Researcher: The target is an Enterococcus protein containing a HicB-like antitoxin domain: MKNSYPAIFTQEDDGFSVVFPDFAGATEGDNLEDAISSAKEFLDGLLAFYIDEDLEIPEPTAIKDLQENTDNKFVSLIQGDPAPYVQKKTVRKNVTIPEWLAIRGEKDKANFSQILSNALFKKYG

The starting design is a 67-residue minibinder: SYLAEASKHMTIPELKRDIERMKIILMYLDAFYASGKISEERYKIARRNTQKYLQILQDALAKKLAQ

Where do they meet?

Modeller: The binder's second helix lays Ile24, Ile25, Tyr28 and Phe32 across a hydrophobic patch around target Phe42, Leu46 and Phe49. On its third helix, Arg42 and Arg48 form salt bridges with acidic target residues. All structures and outcomes here come from computation, not from experiment.

Researcher: What does p.Arg21Met do in the binder's second helix?

Modeller: Predicted affinity falls sharply. Arg21 hydrogen-bonds to the backbone of target Asp22 and rests against target Phe23 and Pro58. Methionine's side chain cannot donate that bond, which may contribute, but the candidate has no reliable placement.

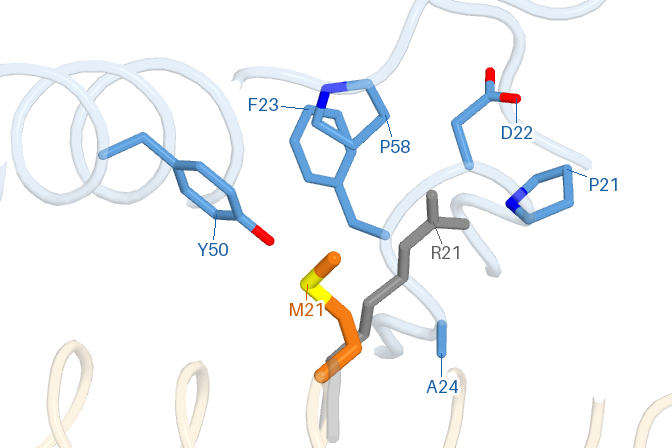
The p.Arg21Met variant is overlaid on the earlier pose, with the old side chain gray, the new one orange, and target residues including Asp22, Phe23 and Pro58 blue. Only one of the repeated predictions is pictured each time, with dashes for its possible hydrogen bonds; only those that persist from model to model count as bonds in the text.

Researcher: And p.Phe32Met, farther along that helix?

Modeller: It is expected to be a weaker binder. Phe32 covers target Gly45, Phe49 and Tyr85, whereas methionine finds no lasting contact. A flat, nonpolar ring probably suits the surface over glycine better than a flexible chain.

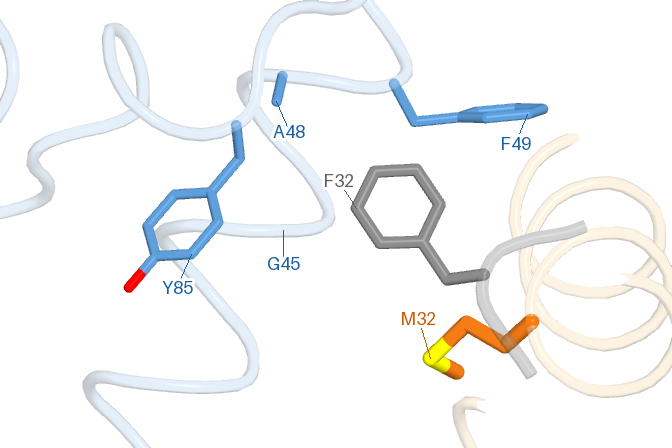
Mutation p.Phe32Met is shown with target Gly45, Phe49 and Tyr85.

Researcher: What about p.Lys37Thr in the following loop?

Modeller: It underperforms badly in silico. Lys37 touches and hydrogen-bonds to target Gln87. With threonine the binding arrangement is uncertain, so the cause of so large a loss is unclear.

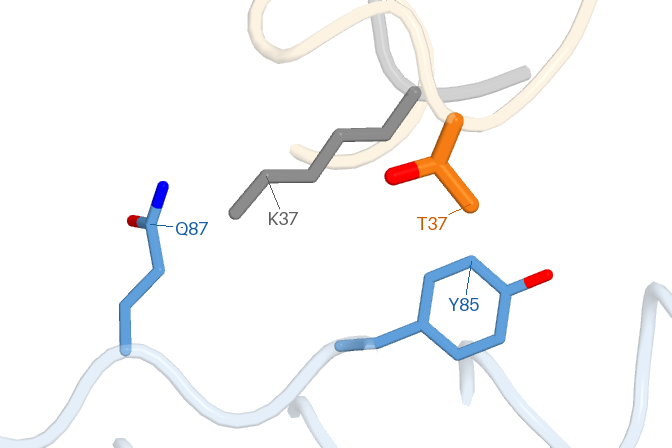
The p.Lys37Thr variant is overlaid on the earlier pose near target Tyr85 and Gln87.

Researcher: How does p.Phe32His fare?

Modeller: It is far inferior by the score. Histidine keeps none of phenylalanine's steady contacts, and binder Tyr28 loses its hydrogen bond to the backbone of target Phe42. A smaller, polar ring seems a poor match for this greasy patch.

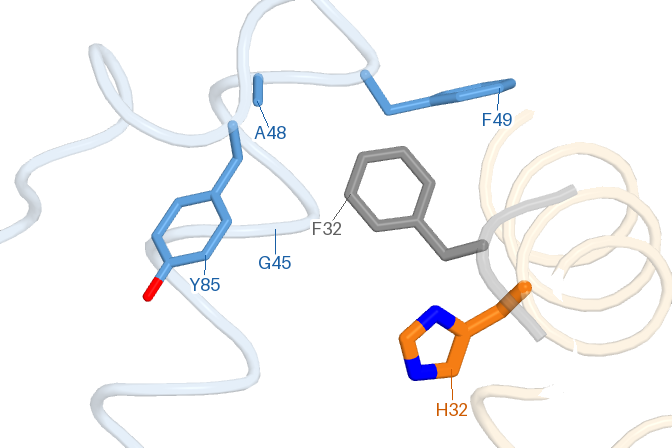
Mutation p.Phe32His appears beside target Gly45, Phe49 and Tyr85.

Researcher: And p.Arg21Asn?

Modeller: That is predicted to be strongly deleterious. No dependable complex emerges. Asparagine can donate hydrogen bonds, but may be too short to reach target Asp22 and Pro58 as arginine does.

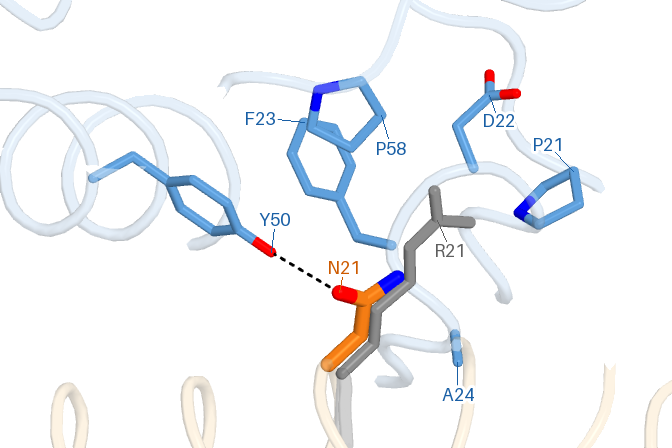
Mutation p.Arg21Asn is drawn with target Asp22, Phe23 and Pro58.

Researcher: What happens with p.Ile25Val, in the second helix?

Modeller: Predicted affinity rises, making this the running best. Valine keeps isoleucine's contacts with target Phe42 and Leu46, and meets target Gly25 in place of Phe23. Being one carbon smaller, it may settle more easily against this surface.

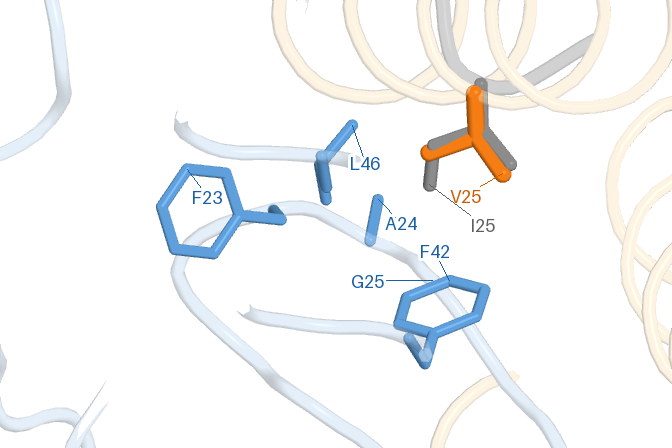
Mutation p.Ile25Val sits among target Phe23, Gly25, Phe42 and Leu46.

Researcher: With Val25 kept, what of p.Tyr2Trp in the first helix?

Modeller: It underperforms the running best in silico. Tyr2 touches target Ile8 and Val19, but tryptophan keeps only Val19, which binder Leu3 no longer reaches. The larger ring may displace this end of the helix.

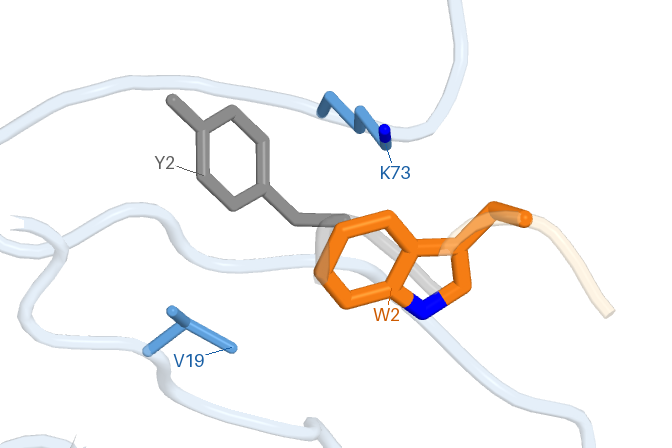
Mutation p.Tyr2Trp is shown near target Val19 and Lys73, with the old binder overlaid on the new pose.

Researcher: And p.Tyr28Leu/p.Arg42Asp?

Modeller: Predicted affinity falls steeply, and the binder cannot be placed with confidence. Tyr28 normally lies against target Phe42, Gly45, Leu46 and Phe49, while Arg42 pairs with target Asp34 and Glu41. Leucine removes the ring and aspartate could repel those acids, but their effects cannot be separated.

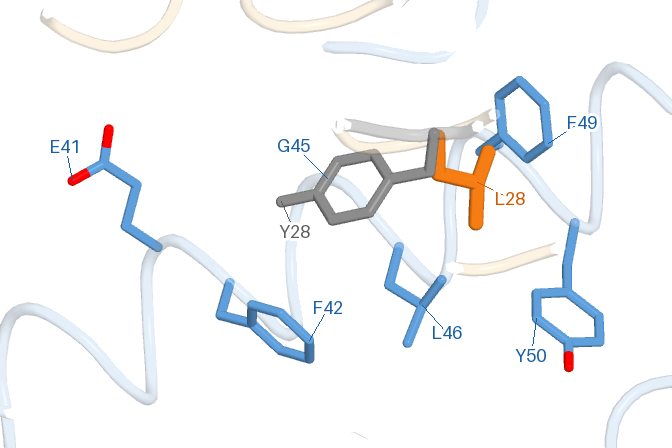
Mutation p.Tyr28Leu is overlaid on the earlier pose by target Phe42, Leu46 and Phe49.

Researcher: What about p.Tyr28Arg alone?

Modeller: A much weaker binder is expected. There is no trustworthy structure to inspect, though burying a charge among tyrosine's hydrophobic neighbours would plausibly be costly.

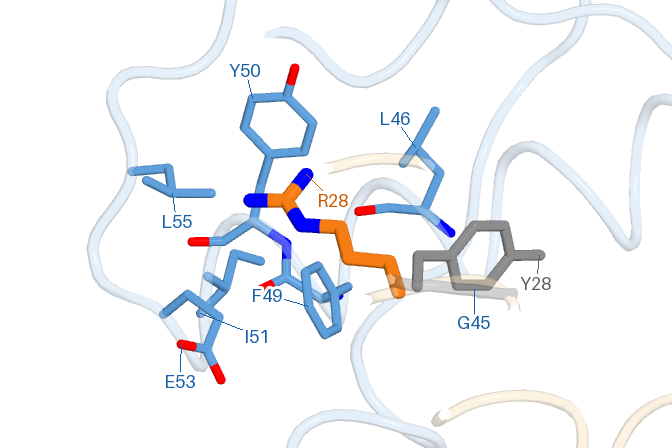
The p.Tyr28Arg variant is overlaid on the earlier pose near target Gly45, Leu46 and Phe49.

Researcher: Back in the loop, what does p.Lys37Ser do?

Modeller: It is predicted to be neutral and is not kept. In the running best, Lys37 only grazes target Tyr85 and Gln87. Serine hydrogen-bonds to that glutamine without evident benefit, perhaps because water competes at the rim.

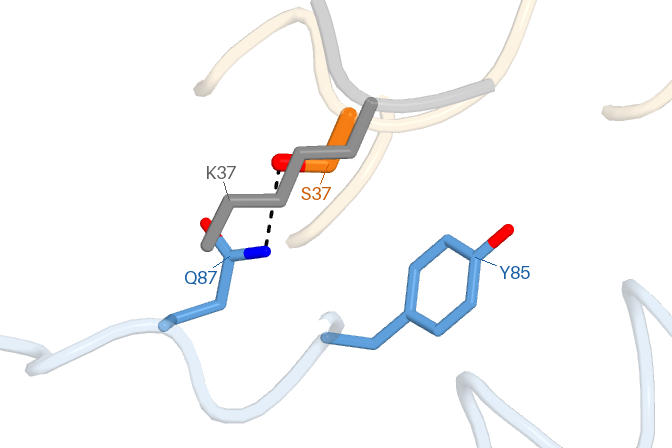
Mutation p.Lys37Ser appears with target Tyr85 and Gln87.

Researcher: And p.Tyr28His?

Modeller: By the score it is greatly inferior, and its position on the target is unresolved. Histidine's rigid, polar ring may sit awkwardly among tyrosine's partners, target Phe42, Leu46 and Phe49.

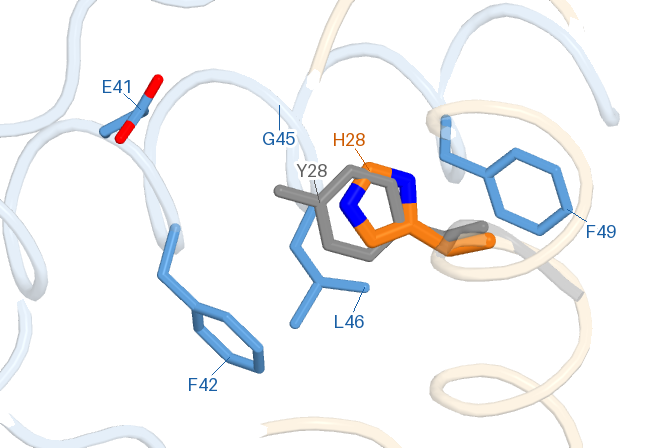
Mutation p.Tyr28His is drawn beside target Phe42, Leu46 and Phe49.

Researcher: How about p.Lys37Leu/p.Tyr53Val, in the loop and third helix?

Modeller: The pair outperforms in silico and becomes the running best. Leu37 merely brushes target Glu41 and Tyr85, and Val53 gives up tyrosine's contact with target Ala26. Elsewhere, binder Ala31 reaches target Phe49 and binder Arg42 hydrogen-bonds to target Ser38, although binder Tyr28 loses its hydrogen bond. The gain may reflect a resettled interface, and neither mutation can be credited alone.

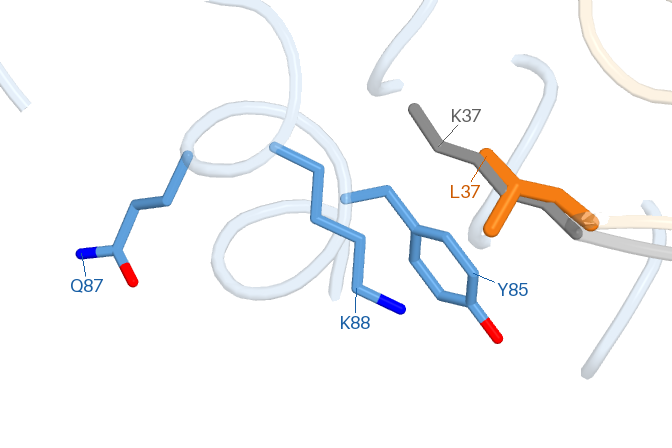
Mutation p.Lys37Leu is shown near target Tyr85, Gln87 and Lys88.

Researcher: On that background, what of p.Leu3Phe/p.Tyr28Met?

Modeller: Together they are predicted to be highly deleterious. Phe3 touches target Val19 and Ala24 just as leucine does, and Met28 keeps tyrosine's packing partners. Binder Arg42 loses its bond to target Ser38, but the contacts hardly explain such a drop.

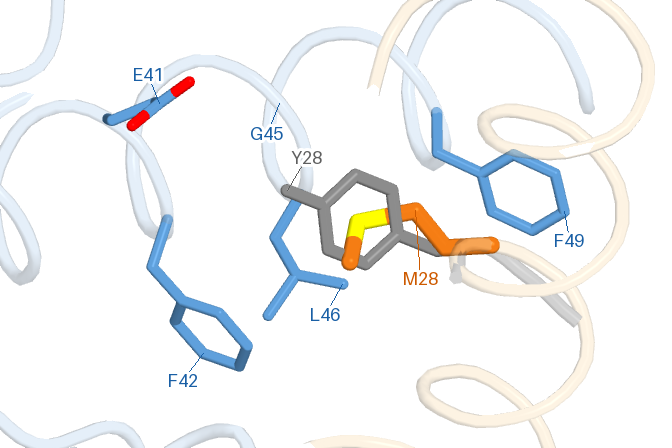
Mutation p.Tyr28Met appears against target Phe42, Leu46 and Phe49.

Researcher: And p.Met22Ser, in the second helix?

Modeller: This candidate is expected to be a stronger binder and takes over as the running best. Serine retains methionine's contact with target Ala24 and adds a hydrogen bond to its backbone. Binder Val25 gains target Phe23 and Gly25, and binder Tyr28 recovers its bond, though a few other contacts lapse. A short polar side chain seems to suit the available backbone of this target strand.

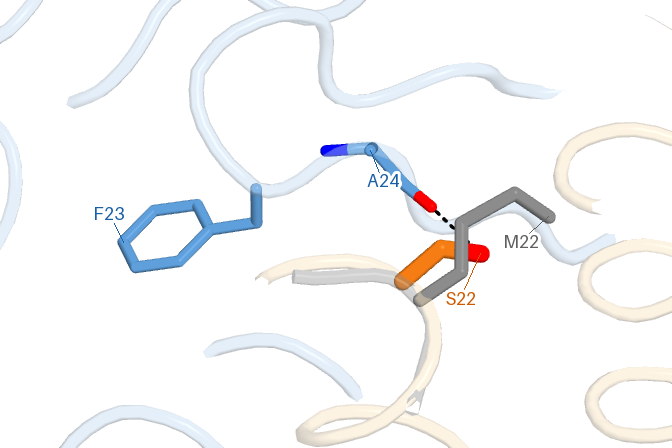
Mutation p.Met22Ser is drawn with target Phe23 and Ala24.

Researcher: With Ser22 in place, what does p.Ala46Gly do in the third helix?

Modeller: It is comparable by the score, so alanine stays. Ala46 rests against target Phe42, whereas glycine only skims it and target Ala26 and Thr27. Binder Ile45 picks up a contact with target Thr27, which may offset the missing methyl group.

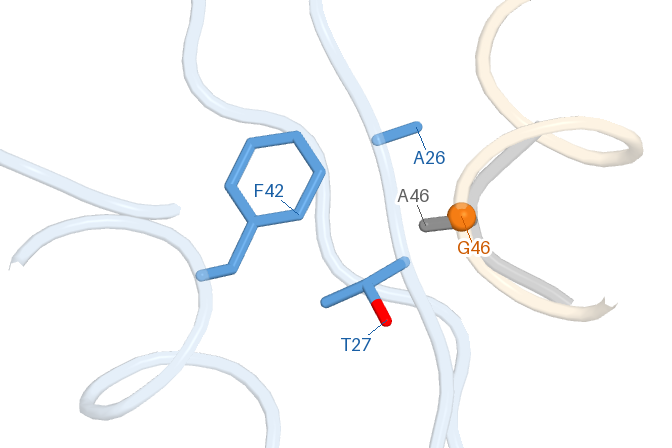
Mutation p.Ala46Gly is shown with target Ala26, Thr27 and Phe42.

Researcher: And p.Leu3Val/p.Arg21Tyr?

Modeller: Predicted affinity is about level, so neither is carried forward. Val3 touches target Val19, whereas Leu3 now has no stable partner. Tyr21 loses the bond to target Asp22 but lies against target Phe23 and Pro58. Packing from either mutation may make up for that bond.

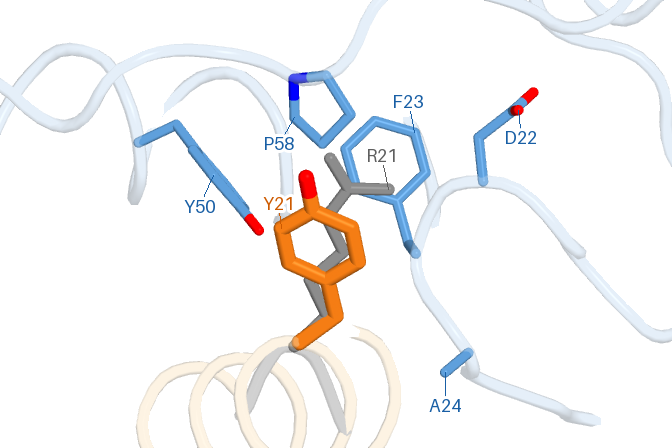
Mutation p.Arg21Tyr appears beside target Asp22, Phe23 and Pro58.

Researcher: How does p.Tyr28Asn fare?

Modeller: It is predicted to be neutral, and the running best stands. Asparagine keeps target Leu46 and Phe49 but loses Gly45 and Phe42, including the backbone bond, while binder Arg42 gains a hydrogen bond to target Ser37. The contacts do not explain why this replacement is tolerated when the others are not, though the background has changed.

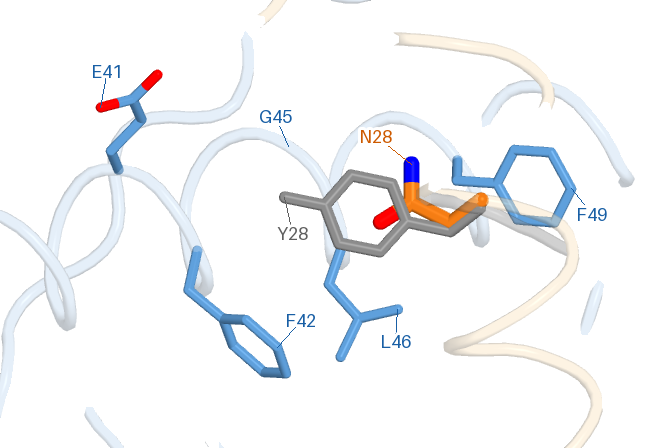
Mutation p.Tyr28Asn is drawn with target Phe42, Gly45, Leu46 and Phe49.

Researcher: Which candidate is best overall?

Modeller: The one carrying p.Met22Ser/p.Ile25Val/p.Lys37Leu/p.Tyr53Val, which is far superior to the start by the score and has a confidently predicted interface: SYLAEASKHMTIPELKRDIERSKIVLMYLDAFYASGLISEERYKIARRNTQKVLQILQDALAKKLAQ

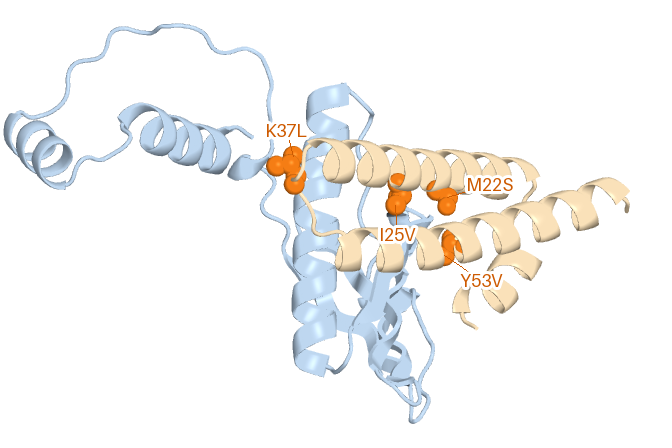
The final complex shows the target in pale blue and the binder in pale orange, with side chains that differ from the start as orange spheres.

Researcher: So what does this target want from a binder?

Modeller: The predictions favor a hydrophobic helix face over target Phe42, Leu46 and Phe49, built from binder Ile24, a compact valine at 25, tyrosine at 28 and phenylalanine at 32. Beside it, they favor a short polar residue at binder position 22 to bond with the backbone of target Ala24, and a side chain at 21 large enough to reach target Pro58. Binder Arg42 pairs with target Asp34 and Glu41, and binder Arg48 with target Glu28, though no candidate isolates either. Binder Leu37 and Val53 are supported only as a pair.

On the binder, the predictions disfavor methionine or asparagine at 21, methionine or histidine at 32, tryptophan at 2 and threonine at 37. At 28, asparagine is tolerated in the best design, but arginine and histidine are disfavored, as are the paired mutations that place leucine or methionine there.